Substitutions in a minibinder against a probable Co/Zn/Cd efflux system membrane fusion protein

The target was a probable Co/Zn/Cd efflux system membrane fusion protein from Flavobacteriaceae.

Target sequence: MKKLKITIATLSILIAFSCKDAHQDAQVESNEVEQISEKEQQTAEVSFSKDMTGKLWNNYLKVKTALVESDAEKVQAAAQSLSQNFSEQQEELKSIAQQMASTDDLDKQRELFSKINEQAESLFKNELNNGTIYKQYCPMAFNNTGGYWFSDVDQIRNPYFGDRMLKCGNVAETIKK

Starting binder sequence: SILEIVEDAFDAISLKGKTNEDVIDDVFAYLEKKEGKETAKSYFKDSPEFAYYFWQVYFKRLAELAAAAQ

Computed backbone of the complex, before any changes:
């Protein structure tokens, strides 16, 4: 009997150890010190070499936030905006975003979001001009095959589970320019 | 400890034929009965440690179940 779930579990063990509560708490601890929050605003803002990629990123983050909130209508609205930011040379990404906007099925929206992440990774990495983005991972997503996403913060707010397992995940890669 | 809480929950439920959603719901129901609804909610929503141990224990128990099926 082939055990696809066991293979995923092995990979997930290594990734999970990188999501430390102490590191998350250190980032959250900045909430108790407003002076630190102001200094974190002086850390590099995320920017991209092309203005349109910056707009894509902002709408991508809105899609992610709506998925975290498990709000299919907000996903539809944000995905519609995101689809308009993709060029004709980005047909597959544009089509995926349009499909996300056309369905109210949250499970389908999350599957499509995973496809966006697979295809947009190189775009975000290659065009990142300033700041830090985080590739994050949850081993339980998609029947334990795993799923990843990108964030502007290192804290985990899981878009594949929302409140059902909000803190599931870890930072798999820190992408800094 | 959070690890003991998670291990006790997985000792109390069956994994056979269940989806991840089923397992999440069963662990929630166990914790709701043991510690109350608001405490159970807080584990799933607010605890990175709970989430970490949840999938660690879950995947370990899945591996054991698969090995026992041989």
């Amino acid at each position: 009997m082939k055990k696809l779930k066991i293979t995923i579990a092995t990979l997930s063990i290594l990734i999970a150890f990188s999501c430390k509560d102490a590191h998350q708490d250190a980032q959250v601890e900045s909430n108790e010190v407003e002076q630190i929050s102001e200094k974190e605003q002086q850390t590099a803002e995320v920017s991209f070499s092309k203005d349109m990629t910056g707009k894509l990123w902002n709408n991508y983050l809105k899609v992610k936030t709506a998925l975290v909130e498990s709000d299919a209508e907000k996903v539809q609205a944000a995905a519609q905006s995101l689809s308009q930011n993709f060029s004709e040379q980005q047909e597959e990404l544009k089509s995926i975003a349009q499909q996300m906007a056309s369905t109210d099925d949250l499970d389908k929206q999350r599957e499509l979001f995973s496809k966006i992440n697979e295809q947009a990774e190189s775009l975000f990495k290659n065009e990142l001009n300033n700041g830090t983005i985080y590739k994050q991972y949850c081993p339980m997503a998609f029947n334990n095959t795993g799923g990843y996403w990108f964030s502007d913060v290192d804290q985990i707010r899981n878009p594949y589970f929302g409140d059902r397992m909000l803190k599931c995940g870890n930072v798999a890669e820190t992408i800094k320019k | 400890s959070i690890l003991e809480i998670v291990e006790d929950a997985f000792d109390a439920i069956s994994l056979k034929g269940k989806t991840n959603e089923d397992v999440i719901d069963d662990v929630f129901a166990y914790l709701e009965k043991k510690e109350g609804k608001e405490t159970a909610k807080s584990y799933f929503k607010d605890s990175p440690e709970f989430a970490y141990y949840f999938w660690q224990v879950y995947f370990k128990r899945l591996a054991e179940l698969a090995a026992a099926a041989q």

All structures and effects on binding came from computational prediction, and none was measured.

The first mutant, E21D/A51R, was strongly disfavored by the calculation relative to the starting design. In the binder, E21 on helix 2 had touched target R164 and made a backbone hydrogen bond to it, while A51 on helix 4 had rested against target K167 and C168. The mutant could not be placed reliably on the target. Arginine may have been repelled by K167, but the two substitutions were not separated.

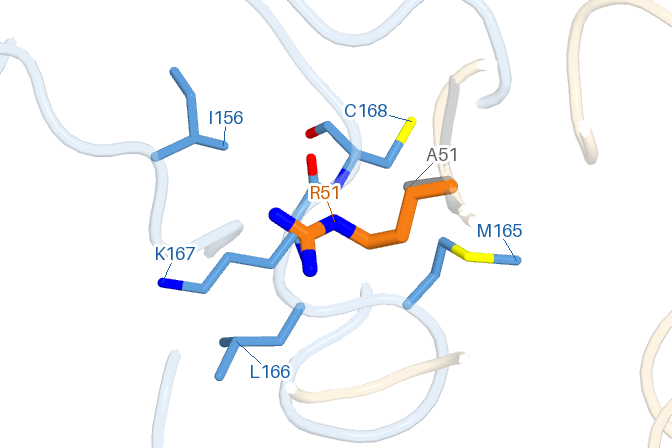
A51R overlaid on the earlier pose, with the old side chain in gray, the new one in orange and target I156 and M165 to C168 in blue. Only one of the repeated predictions is pictured each time, with dashes for its possible hydrogen bonds; the text goes by what most predictions agree on, which may be fewer bonds.

F54K/F59D was predicted to diminish binding greatly. On binder helix 4, F54 had contacted target M140 and M165, and F59 had contacted target P139, M140 and N144. No dependable binding mode remained, plausibly because charged groups made poor partners for this largely nonpolar surface.

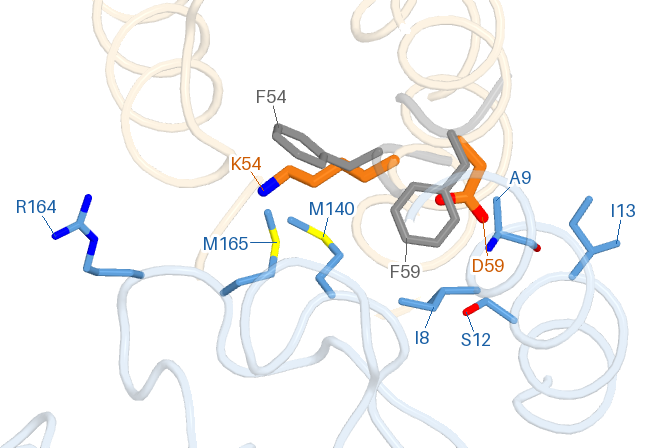
F54K/F59D overlaid on the earlier pose, with target residues including M140, R164 and M165.

I24E/E49K was computed to be highly unfavorable. Binder I24 on helix 2 had lain against target M140 and F161, whereas E49 on helix 4 had no lasting contact. The mutant's placement was uncertain. Putting a carboxylate among hydrophobic residues seemed the likelier cause, although I24E was not tested alone.

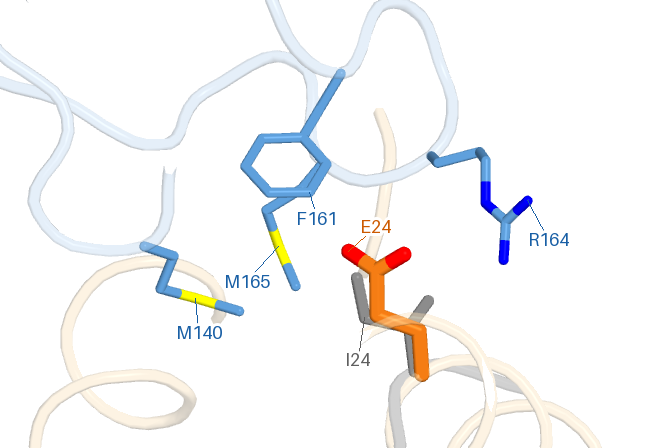
I24E overlaid on the earlier pose, near target M140, F161, R164 and M165.

F44M, on binder helix 3, left predicted binding about the same and was not kept. The phenylalanine had touched target R164 and M165 and formed a main-chain hydrogen bond with L166. In a shifted pose, methionine retained only the M165 contact, while binder K45 reached target L166, perhaps offsetting the loss.

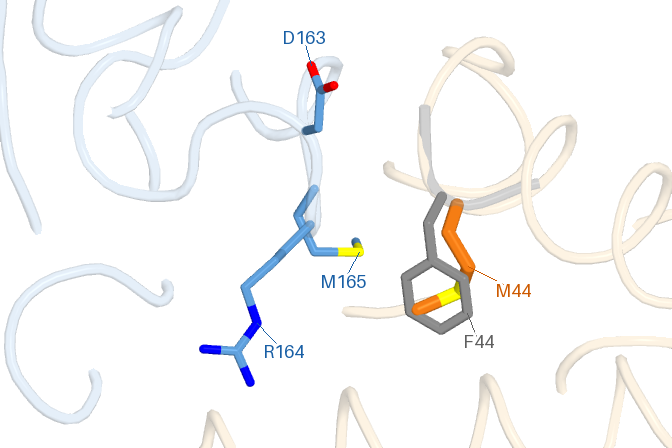
F44M beside target D163, R164 and M165.

The calculation disfavored I24V. The shorter side chain met target R164 instead of M140 and F161, the binder shifted, and its E21 lost the backbone hydrogen bond to R164. Hydrophobic character alone was apparently insufficient here without the reach of isoleucine.

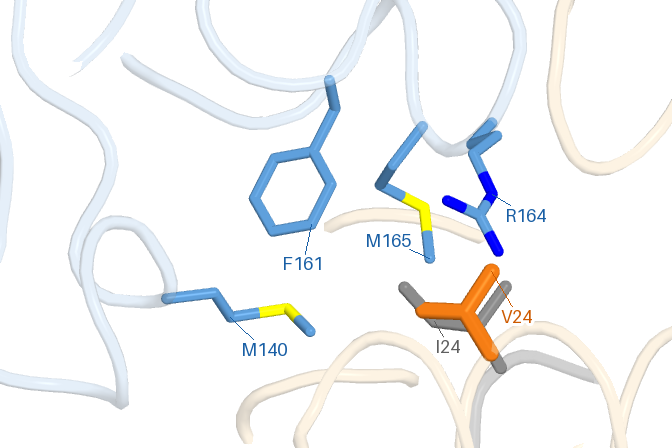
I24V with target M140, F161, R164 and M165.

A51L was predicted to diminish binding sharply. Alanine had fitted against target K167 and C168, but leucine gave no trustworthy pose. A bulky, wholly nonpolar side chain may have been hard to accommodate against this stretch of target loop.

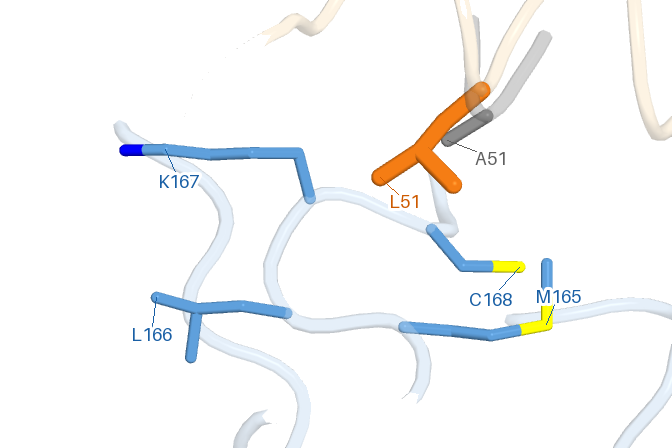
A51L beside target M165 to C168.

Y52E, on binder helix 4, was computed to be favorable and replaced the starting sequence as the best design so far. Tyrosine had touched target F17, outside the main contact loops, whereas glutamate had no steady partner. As the pose shifted, binder N20 settled against target M140 and binder E21 lost its backbone hydrogen bond to target R164. Releasing F17 may have let the binder sit better on the loops.

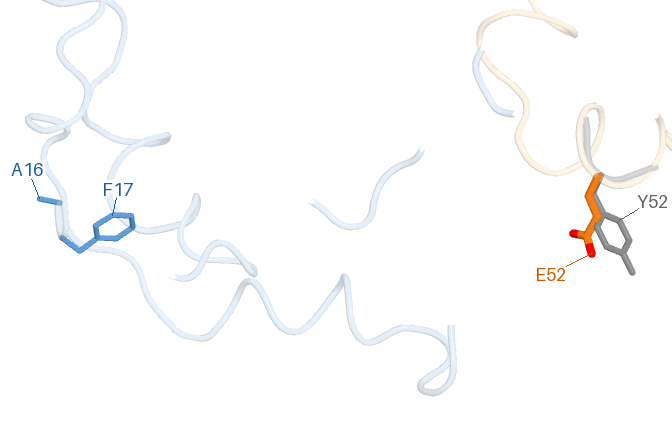
Y52E with target A16 and F17.

Added to the Y52E design, K45Y was disfavored by the calculation. The lysine on binder helix 3 had formed a salt bridge with target D163. Tyrosine still touched D163 but could not pair with its charge, which probably explained the decline. Binder F44 also lost contact with target R164.

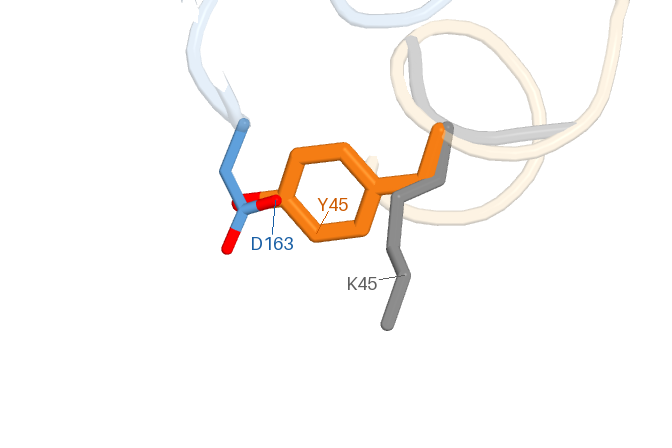
K45Y next to target D163, with the old binder overlaid on the new pose.

A large drop in predicted binding followed Y58A. The tyrosine on binder helix 4 had leaned on target M140, and with alanine the binder had no reliable placement. The ring may have helped enclose the methionine in a way that a methyl group could not.

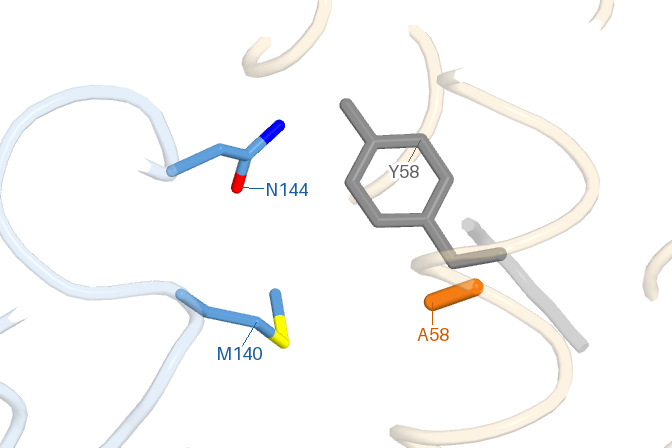
Y58A overlaid on the earlier pose, near target M140 and N144.

D22E was computed to be roughly neutral and was not carried forward. Neither acid at this position on binder helix 2 made a persistent target contact, consistent with the lack of effect.

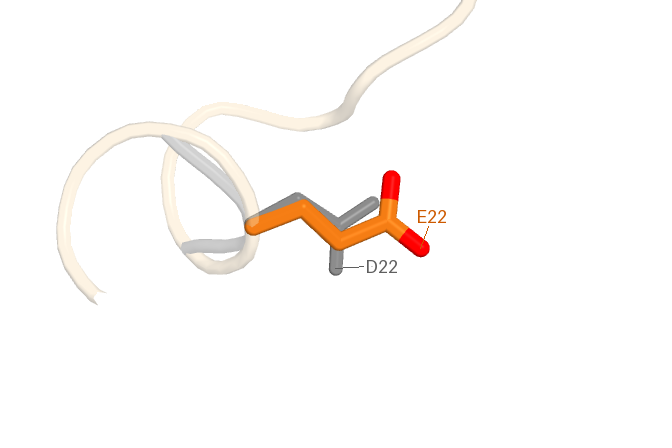
D22E, with the old binder overlaid on the new pose and no target residue near enough to draw.

W55R was predicted to boost binding, making Y52E/W55R the best design so far. On binder helix 4, arginine touched target P139 and M140 as tryptophan had, presumably through its aliphatic stem. Binder N20, I24 and Y58 all lost packing against M140, so the contacts did not readily explain the gain.

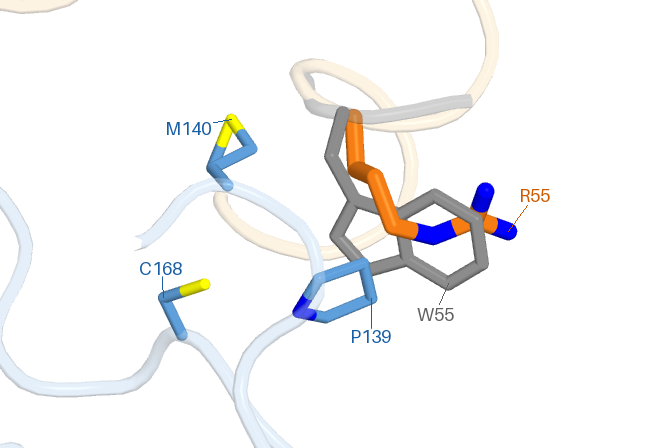
W55R with target P139, M140 and C168.

On that background, the calculation strongly disfavored F44M/K45E. Binder M44 kept the main-chain hydrogen bond to target L166 but lost the ring's contacts with R164 and M165. Binder E45 put a negative charge beside target D163 in place of the salt bridge. Since F44M alone had been neutral in the starting design, the charge reversal was the likelier cause.

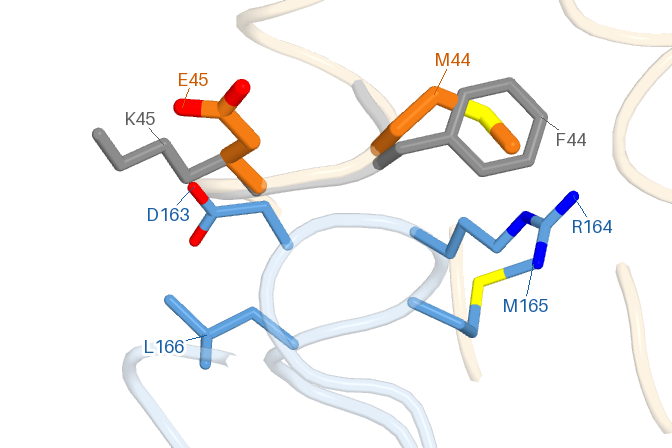
F44M/K45E beside target D163 to L166.

I24P/F44M was computed to be very unfavorable. Both binder positions lost contact with target R164, although P24 still touched F161 and M165, and M44 retained M165 and the bond to L166. Binder Y58 returned to target M140, and binder E21 regained its backbone bond to R164 but approached the like charge of target D107. Proline may have distorted helix 2, though its effect was not isolated.

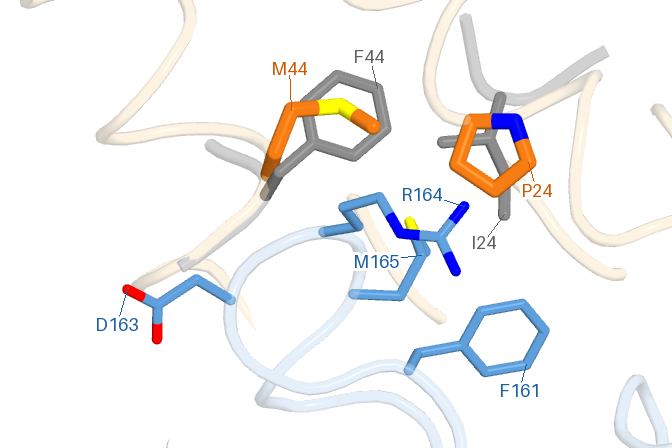
I24P/F44M with target F161, D163, R164 and M165.

F50R, on binder helix 4, was predicted to diminish binding severely. Phenylalanine had rested on target M165, whereas arginine found no stable partner. The binder moved, and its F44 lost both the contact with target R164 and the hydrogen bond to L166, suggesting that F50 had supported this part of the interface.

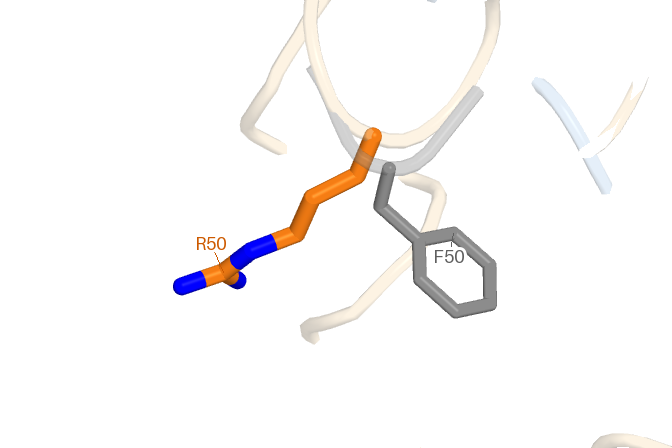
F50R, with the old binder overlaid on the new pose and no target residue within drawing range.

F50L was heavily disfavored by the calculation. With the ring that had met target M165 removed, no convincing pose emerged. Because leucine is also hydrophobic, the position seemed to depend on the size or flat shape of phenylalanine.

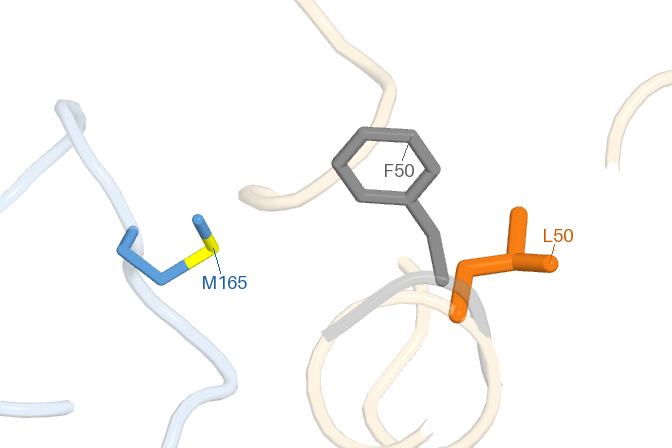
F50L overlaid on the earlier pose, near target M165.

K37E made essentially no difference to computed binding and was not retained. This position on binder helix 3 had no regular target contact before or after, which probably explained why it tolerated a charge reversal.

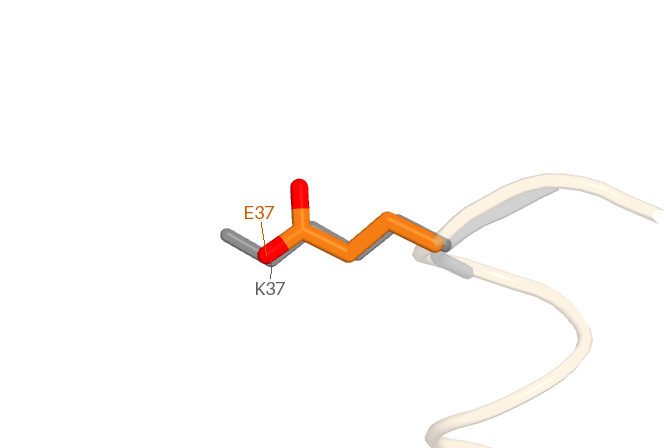
K37E, with no target residue close enough to show.

The calculation neither favored nor disfavored F44M/A51N, leaving Y52E/W55R as the best design so far. Binder M44 lost target R164 but held M165 and the bond to L166. Binder A51 had touched only target K167 in this design, while asparagine also reached M165 and C168 and hydrogen-bonded to the backbone of K167 and C168. Those bonds may explain why it was tolerated where leucine had not been. Binder I24 and Y58 also regained target M140, and binder K45 met L166, without net benefit.

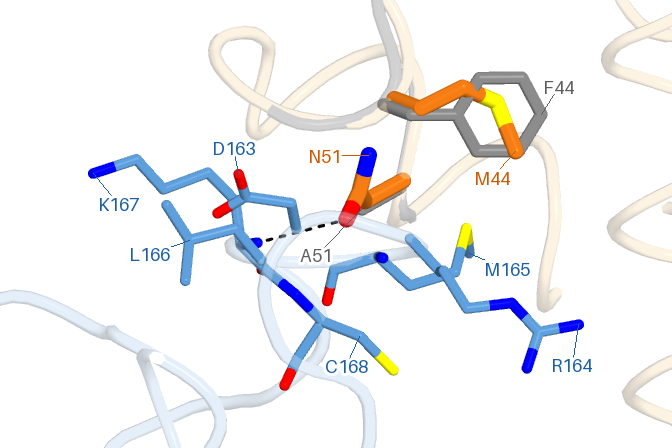
F44M/A51N along target D163 to C168, with the old binder overlaid on the new pose.

E21L/P48A was predicted to boost binding greatly, and both substitutions were kept. On binder helix 2, glutamate had lain against target R164, whereas leucine met target F161, a suitable nonpolar partner. On helix 4, alanine preserved the proline's contact with target K167. Binder N20 gained packing against target N144, and binder Y58 formed a hydrogen bond to it. These new contacts plausibly contributed, but neither substitution could be credited alone.

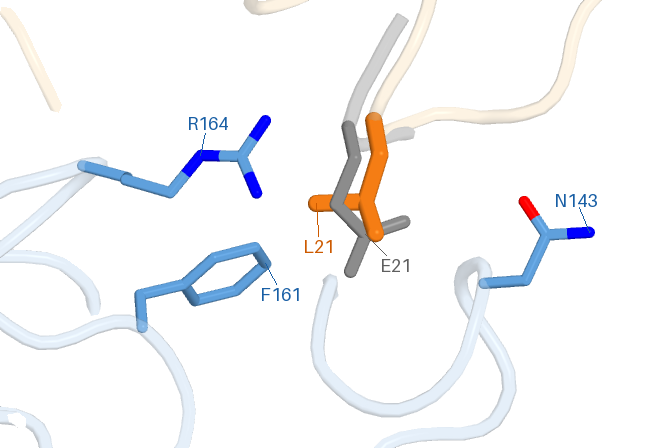
E21L with target N143, F161 and R164.

The best design overall was E21L/P48A/Y52E/W55R, which had a confidently modelled interface and was strongly favored over the start by the calculation.

Final binder sequence: SILEIVEDAFDAISLKGKTNLDVIDDVFAYLEKKEGKETAKSYFKDSAEFAEYFRQVYFKRLAELAAAAQ

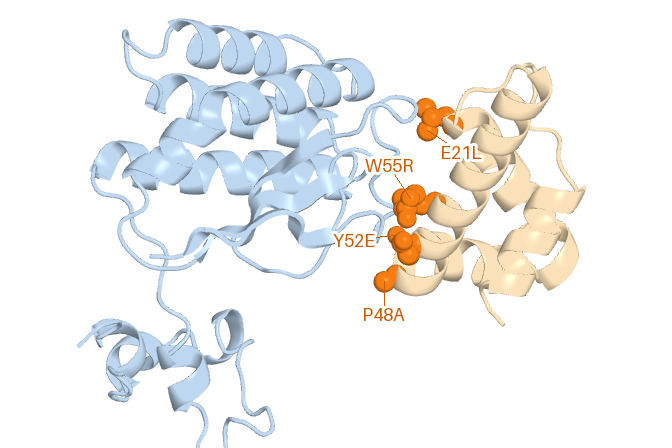
The final complex, with the target in pale blue, the binder in pale orange and side chains that differ from the start as orange spheres.

Overall, the predictions favored a binder that covered the target's nonpolar loop residues P139, M140, F161 and M165. In the binder, this meant aliphatic L21 and I24 against F161, aromatic F54 and F59 around the methionines, and retention of the rings at F50 and Y58. Arginine was preferred to tryptophan at position 55, and glutamate to tyrosine at 52. Position 44 accepted phenylalanine or methionine, and position 51 accepted alanine or, alongside F44M, a hydrogen-bonding asparagine. Around this core, binder K45 and D25 formed salt bridges with target D163 and R164, binder N20 and Y58 hydrogen-bonded to target N144, and the main chain of binder F44 paired with target L166, although N20 and D25 were never varied.

The predictions argued against losing the positive charge at binder position 45, shortening I24, placing leucine at 51 or removing the rings at 50 and 58. Charges at 24, 51, 54 or 59 and proline at 24 also appeared unfavorable, though that evidence came only from double mutants.